Client: The target is Major tail protein: MAKVFNVYKKDGSKVLTEVTSPAKITGLLADKTYPKGEFQVSAIEEGKAESEKVDIPEFKTQALIVDPPVEPSETA

My starting nanobody, numbered sequentially along the chain, is: EVQLVESGGGLVQAGESLRLSCAASGSLGFILEMGWYRQPPGKQREGVAAIDFFGSTDYAESVKGRFAISKANAKNTVYLQMNSLRPEDTAVYYCKVDDILSDYWGQGTQVTVSS

Folding the sequences together gives this model.
């Protein structure tokens, strides 16, 4: 309630609206490099106007964790 | 993978100072906020200080004027300068890093203030 964040895509659309920390972007593709400025973040502190947007620098999402098949439950 | 390395805790006498450090490394996306929490003996963990990516700081009322949080962005490191320590500041101090992809906690460092 004291501080929330907005996360935007570079086209101006919001992907997270007024979320508290921790503010985690979801729905990203695994093992993908997102360039600087693809997402932008701002903060709103209680009683203050929304800050200027800051480009999120280039980052890479974690690769998918592929569990091995659960062998005892699938086959003999 | 992300690692938080805490340092700077220890045993001191009332009125003395300590400086805690917490360095984050690994697969971070973008650190939104870094901070310190503490858990006094037999009590719940409580927030102590935080600094966001704009440099805006926030402090628990009990530490205002005595503690100062700062960061070194090039090192992904947050510091807590603890001045005028009191016995009630005795706790395990935890670093927390809120990254755009996930949040992370340090293992904790003991600070003990004797009278």
């Amino acid at each position: 309630m004291a501080k929330v964040f907005n996360v935007y895509k570079k086209d101006g659309s919001k992907v997270l609206t007024e979320v508290t920390s921790p503010a985690k972007i979801t729905g990203l593709l695994a093992d993908k490099t997102y360039p600087k400025g693809e997402f932008q973040v701002s903060a709103i502190e209680e009683g203050k106007a929304e800050s200027e947007k800051v480009d999120i620098p280039e980052f890479k999402t974690q690769a998918l964790i592929v569990d091995p098949p659960v062998e005892p439950s699938e086959t003999a | 993978e992300v690692q938080l390395v805490e340092s700077g805790g220890g045993l001191v006498q009332a009125g003395e100072s300590l400086r805690l450090s917490c360095a984050a490394s690994g697969s971070l996306g973008f650190i939104l906020e870094m901070g310190w929490y503490r858990q006094p003996p037999g009590k719940q963990r409580e927030g102590v200080a935080a600094i966001d990516f704009f440099g805006s700081t926030d402090y628990a009322e009990s530490v205002k004027g005595r503690f100062a949080i700062s960061k070194a962005n090039a090192k992904n490191t947050v510091y807590l300068q603890m001045n005028s320590l009191r016995p009630e500041d005795t706790a395990v101090y935890y670093c927390k890093v809120d990254d755009i992809l996930s949040d992370y906690w340090g293992q904790g460092t003991q600070v003990t203030v004797s009278s």

Consultant: All structures and binding effects here are computed rather than measured, and may be mistaken.

Client: Is Phe53 to Met with Phe54 to Ser beneficial, detrimental or neutral?

Consultant: Detrimental, by prediction. Two aromatic rings leave CDR2, but neither this variant nor the starting design, our reference, has a reliable pose, so contacts cannot explain the result.

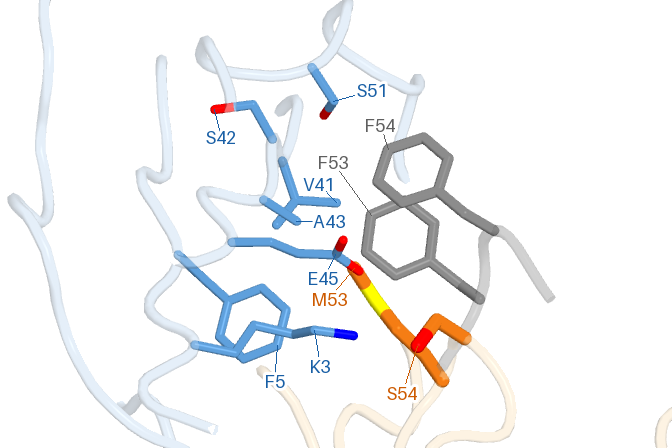
Phe53 to Met and Phe54 to Ser near target Phe5, Val41, Ala43 and Ser51, with old side chains gray, new ones orange and target residues blue. The close-ups each come from a single predicted structure, whose polar contacts are dashed; the description keeps to bonds found in a majority of the models.

Client: Is Ser102 to Asn predicted to bind better or worse than the reference?

Consultant: Neither; it is predicted to be about the same. One small polar CDR3 residue replaces another, and the pose stays uncertain.

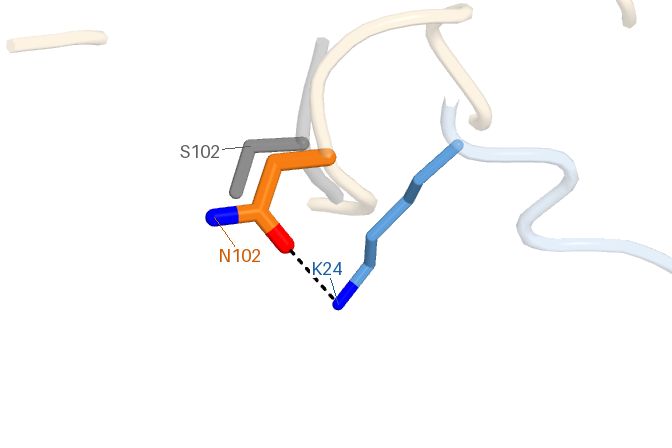
Ser102 to Asn beside target Lys24.

Client: Would Ile100 to Leu with Leu101 to Tyr be expected to raise or lower binding?

Consultant: Lower it, most likely. Both CDR3 side chains change shape, but without dependable contacts I cannot blame either one.

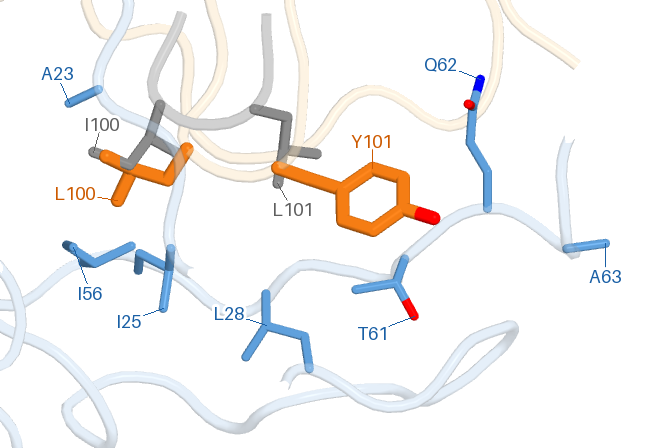
Ile100 to Leu and Leu101 to Tyr near target Ile25, Leu28, Ile56 and Gln62.

Client: How would you label Asp99 to Thr with Ser102 to Gly?

Consultant: Neutral, as modelled. CDR3 loses a negative charge and gains flexibility, yet the nanobody still finds no settled placement.

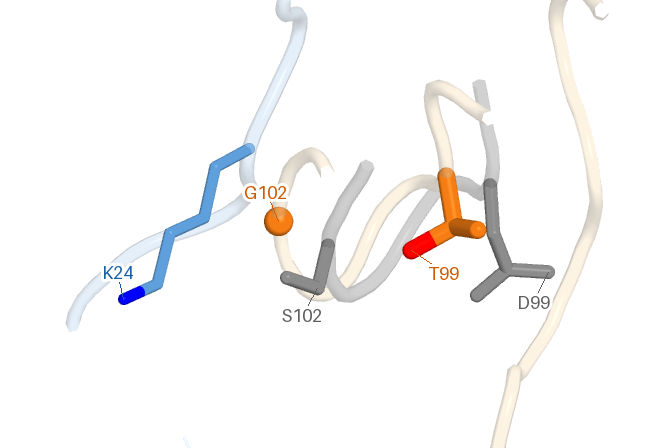
Asp99 to Thr and Ser102 to Gly beside target Lys24.

Client: I'm considering ordering Leu101 to Val. Better or worse?

Consultant: Worse; predicted binding drops. Valine is also hydrophobic but shorter, so reach may matter at this CDR3 position, though no trustworthy pose confirms that.

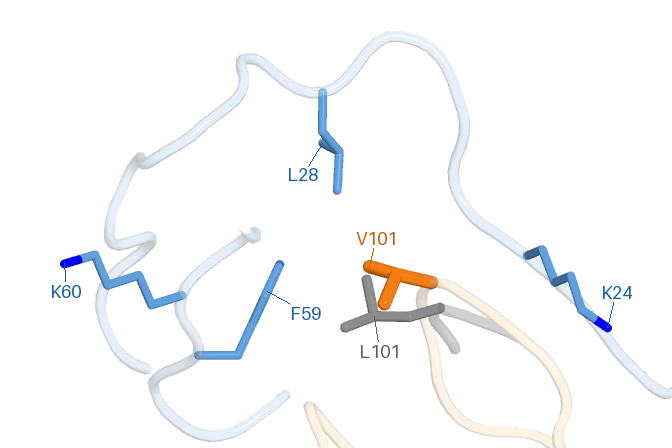
Leu101 to Val near target Lys24, Leu28, Phe59 and Lys60.

Client: Which way would Ser56 to Asn with Asp99 to Glu move predicted binding?

Consultant: Down, most likely. These substitutions lengthen polar side chains in CDR2 and CDR3, respectively. The pose remains unresolved, and so does the cause.

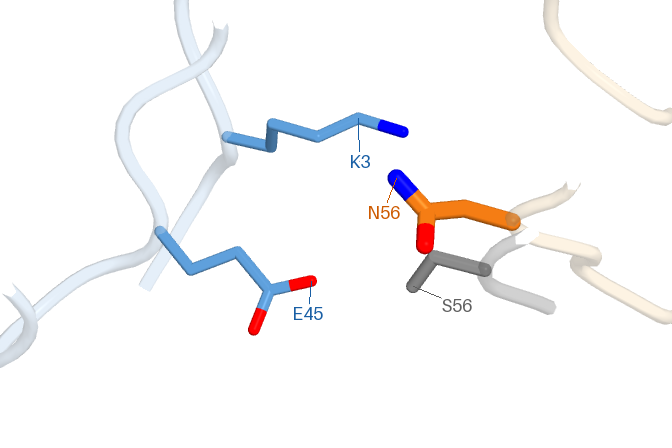
Ser56 to Asn near target Lys3 and Glu45.

Client: What label fits Phe54 to Tyr with Leu101 to Asn?

Consultant: Detrimental, in the prediction. CDR2 gains a hydroxyl while CDR3 trades a hydrophobic side chain for an amide. There are no reliable contacts to separate their effects, and the starting design remains the reference.

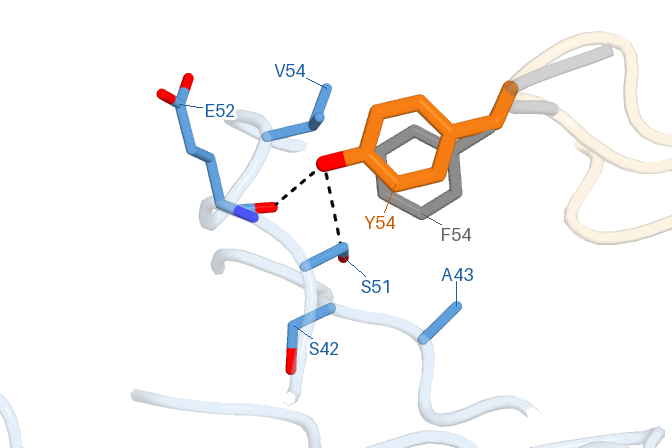
Phe54 to Tyr near target Ser42, Ala43, Ser51 and Val54.

Client: Is Leu32 to Ile with Ser102 to Gly expected to bind better or worse?

Consultant: Better; predicted binding improves, and a well-defined pose appears. Ile32 in CDR1 rests against the target's Phe5, Ala23 and Val41, while Gly102 only grazes target Lys24. Isoleucine's branching may suit that hydrophobic patch, but neither substitution is tested alone. Both carry into the new reference.

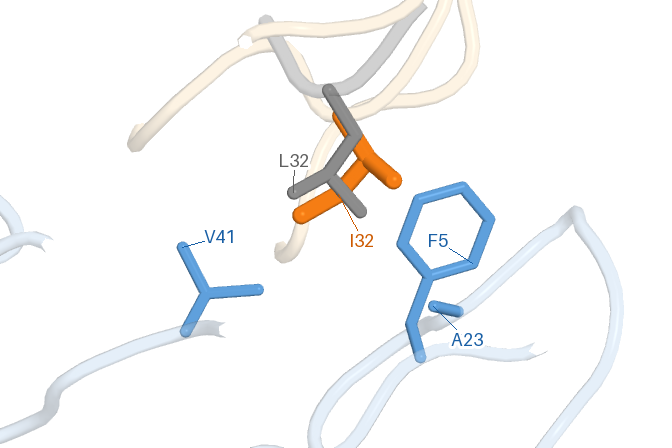
Leu32 to Ile near target Phe5, Ala23 and Val41.

Client: Relative to that reference, would Ile32 to Lys with Asp98 to Trp be predicted to raise or lower binding?

Consultant: Lower it sharply, by prediction, and the defined pose disappears. Lysine brings a charge to the hydrophobic patch Ile32 occupies. In CDR3, Asp98 lies against target Ser21 and Pro22 and hydrogen-bonds to Ser21 and the Ala23 backbone, where tryptophan may be too bulky. Either substitution could be responsible.

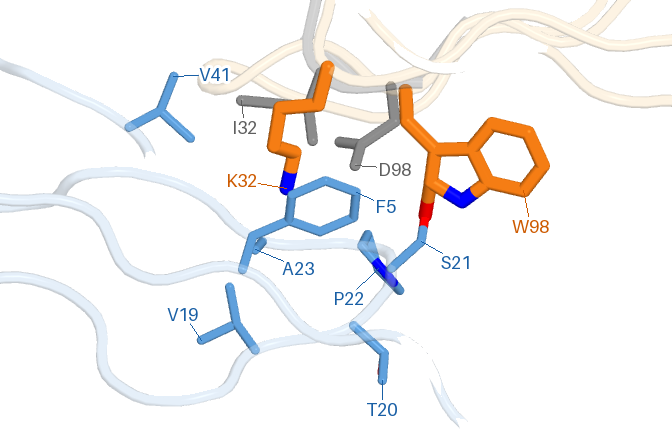
Ile32 to Lys and Asp98 to Trp near target Phe5, Ser21, Pro22, Ala23 and Val41.

Client: Choose a label for Leu28 to Val with Ile100 to Trp.

Consultant: Strongly detrimental, as computed, with no stable placement left. In the reference, Leu28 of CDR1 just brushes target Phe59, whereas Ile100 nestles against target Ile25, Ile56 and Phe59 and makes a backbone-to-backbone hydrogen bond with Ile25. I suspect tryptophan overfills that spot, though the valine may contribute.

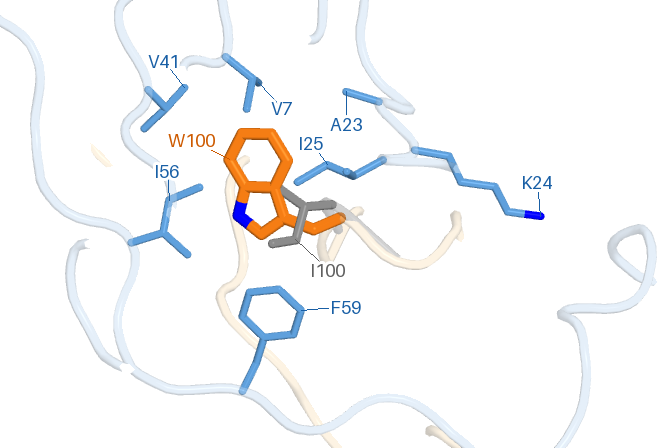
Ile100 to Trp near target Ile25, Ile56 and Phe59.

Client: If I order Leu28 to Asp, is the expected binding better or worse?

Consultant: Worse; modelled binding falls. The light touch on target Phe59 gives way to packing and a backbone-to-backbone hydrogen bond with target Lys60. CDR2 contacts shift too: binder Phe54 picks up target Ser42 and Ala43, while binder Phe53 loses Ala43. That rearrangement may be costly, but the contacts give no clear explanation. A new hydrogen bond does not guarantee a gain.

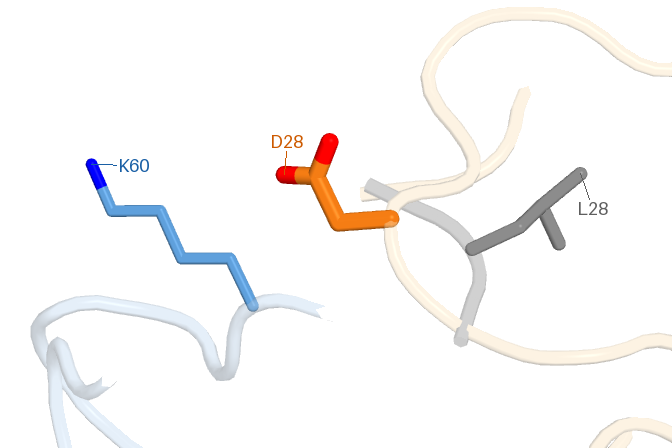
Leu28 to Asp beside target Lys60, with the old binder laid onto the new pose.

Client: Would Phe30 to Lys be expected to raise or lower binding?

Consultant: Lower it greatly, most likely. The reference's Phe30, in CDR1, covers target Val41, Ile56 and Pro57, and with lysine the pose becomes uncertain. Those nonpolar residues offer a charge no partner, so the ring probably serves as a hydrophobic anchor.

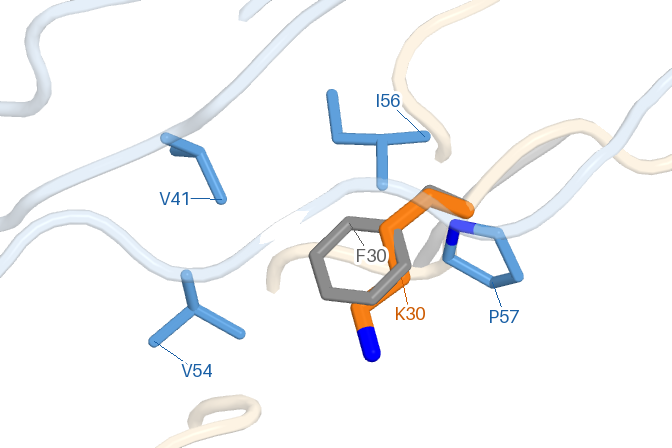
Phe30 to Lys near target Val41, Val54, Ile56 and Pro57.

Client: Is Leu101 to Arg beneficial, detrimental or neutral?

Consultant: Detrimental, by prediction, leaving no dependable pose. Leu101 sits against target Phe59 in the reference. Since valine also fares worse here, as do the pairs containing tyrosine or asparagine, I infer that both leucine's shape and its nonpolar character suit that ring.

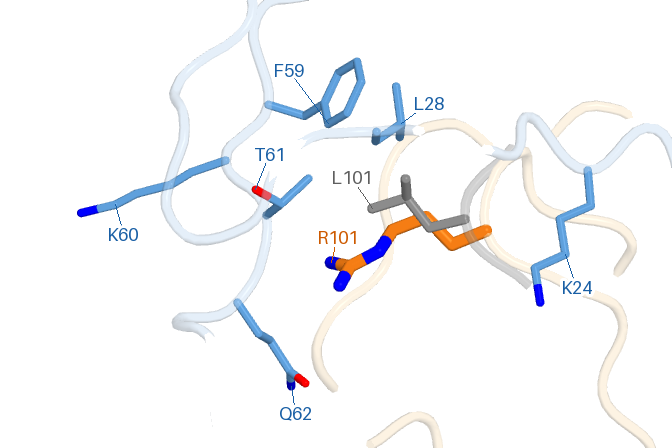
Leu101 to Arg near target Leu28, Phe59 and Lys60.

Client: I'm weighing an order for Asp98 to Phe. Better or worse than the reference?

Consultant: Much better; predicted binding improves markedly. Aspartate's hydrogen bonds and its contact with target Pro22 go, and the ring settles against target Phe5, Thr20, Ser21 and Ala23. Neighbours take over the polar work: binder Lys96 and Asp103 both hydrogen-bond to target Ser21, and Asp103 also to the target's Ala23 backbone. The gain plausibly comes from adding hydrophobic packing while keeping those polar groups satisfied. This variant becomes the reference.

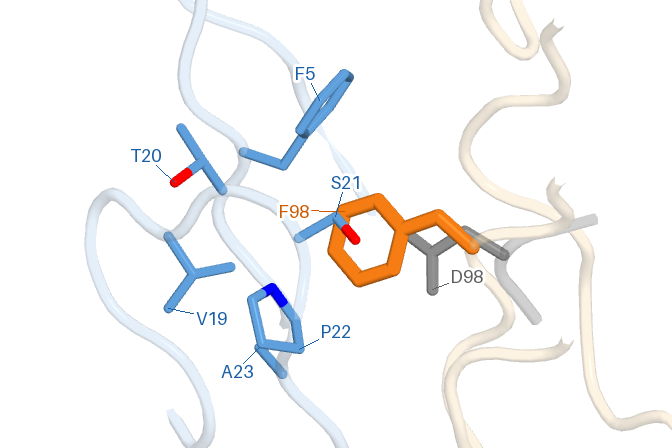
Asp98 to Phe near target Phe5, Thr20, Ser21, Pro22 and Ala23.

Client: Would Asp52 to Glu with Phe98 to His be expected to raise or lower binding?

Consultant: Lower it steeply, as modelled, and the pose is no longer reliable. Asp52 in CDR2 forms a salt bridge with target Lys3 and touches target Phe5, close to the like charge of target Glu45. A longer acid might misalign that bridge or approach Glu45, while histidine offers a smaller, more polar ring where Phe98 packs. I cannot divide the loss between them.

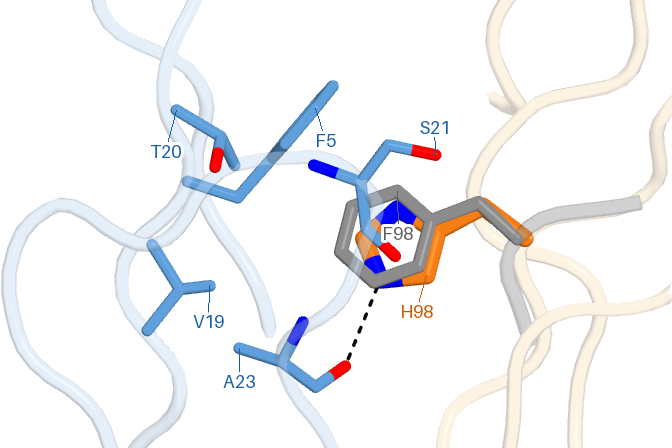
Phe98 to His near target Phe5, Thr20, Ser21 and Ala23.

Client: Which label goes with Phe54 to Leu plus Gly55 to Ser?

Consultant: Beneficial, by prediction. Phe54 lies against target Ser51 and Val54, while Leu54 only skims those two and target Ala43. Neither glycine nor serine at binder position 55 touches the target consistently, so the contacts do not explain the gain. Serine might steady CDR2, or leucine might fit more easily. Both substitutions are kept.

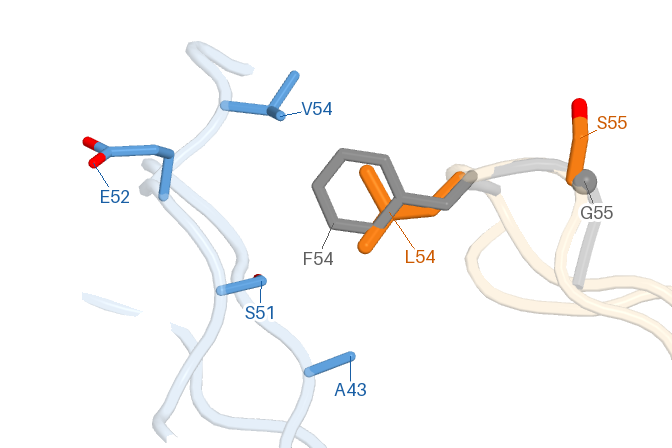
Phe54 to Leu and Gly55 to Ser near target Ala43, Ser51 and Val54.

Client: Which design is best overall?

Consultant: That last variant, which has a well-defined modelled interface and is predicted to bind far better than the start. It carries Leu32 to Ile, Phe54 to Leu, Gly55 to Ser, Asp98 to Phe and Ser102 to Gly: EVQLVESGGGLVQAGESLRLSCAASGSLGFIIEMGWYRQPPGKQREGVAAIDFLSSTDYAESVKGRFAISKANAKNTVYLQMNSLRPEDTAVYYCKVFDILGDYWGQGTQVTVSS

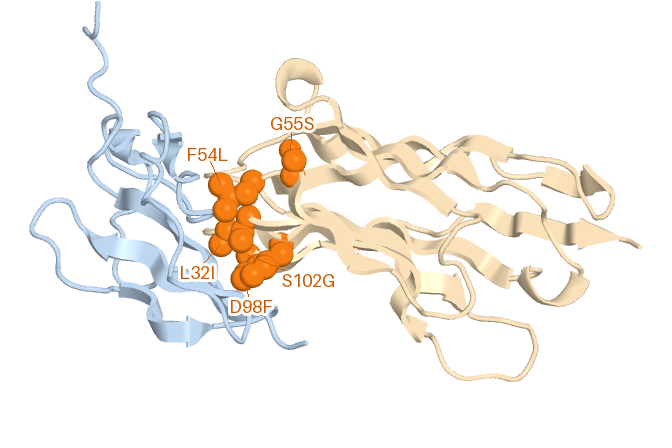
The whole final complex, with the target pale blue, the binder pale orange and side chains that differ from the start as orange spheres.

Client: What does this target want from a binder?

Consultant: The predictions favor hydrophobic side chains of the right size from all three CDRs. Binder Phe30 covers target Val41, Ile56 and Pro57, while binder Ile32, Phe53 and Phe98 gather around target Phe5. Binder Ile100 and Leu101 meet target Phe59, with Ile100 also pairing its backbone with target Ile25. Phenylalanine at binder position 98 is the clearest single gain.

Around that core, the models favor well-placed polar groups: binder Asp52 bridging to target Lys3, binder Ser56 hydrogen-bonding to target Lys3 and Glu45, and binder Lys96 and Asp103 engaging target Ser21.

They disfavor lysine at binder position 30, aspartate at 28, and valine or arginine at 101. Lysine at 32, glutamate at 52, tryptophan or histidine at 98 and tryptophan at 100 also look risky, though each appears only alongside another substitution.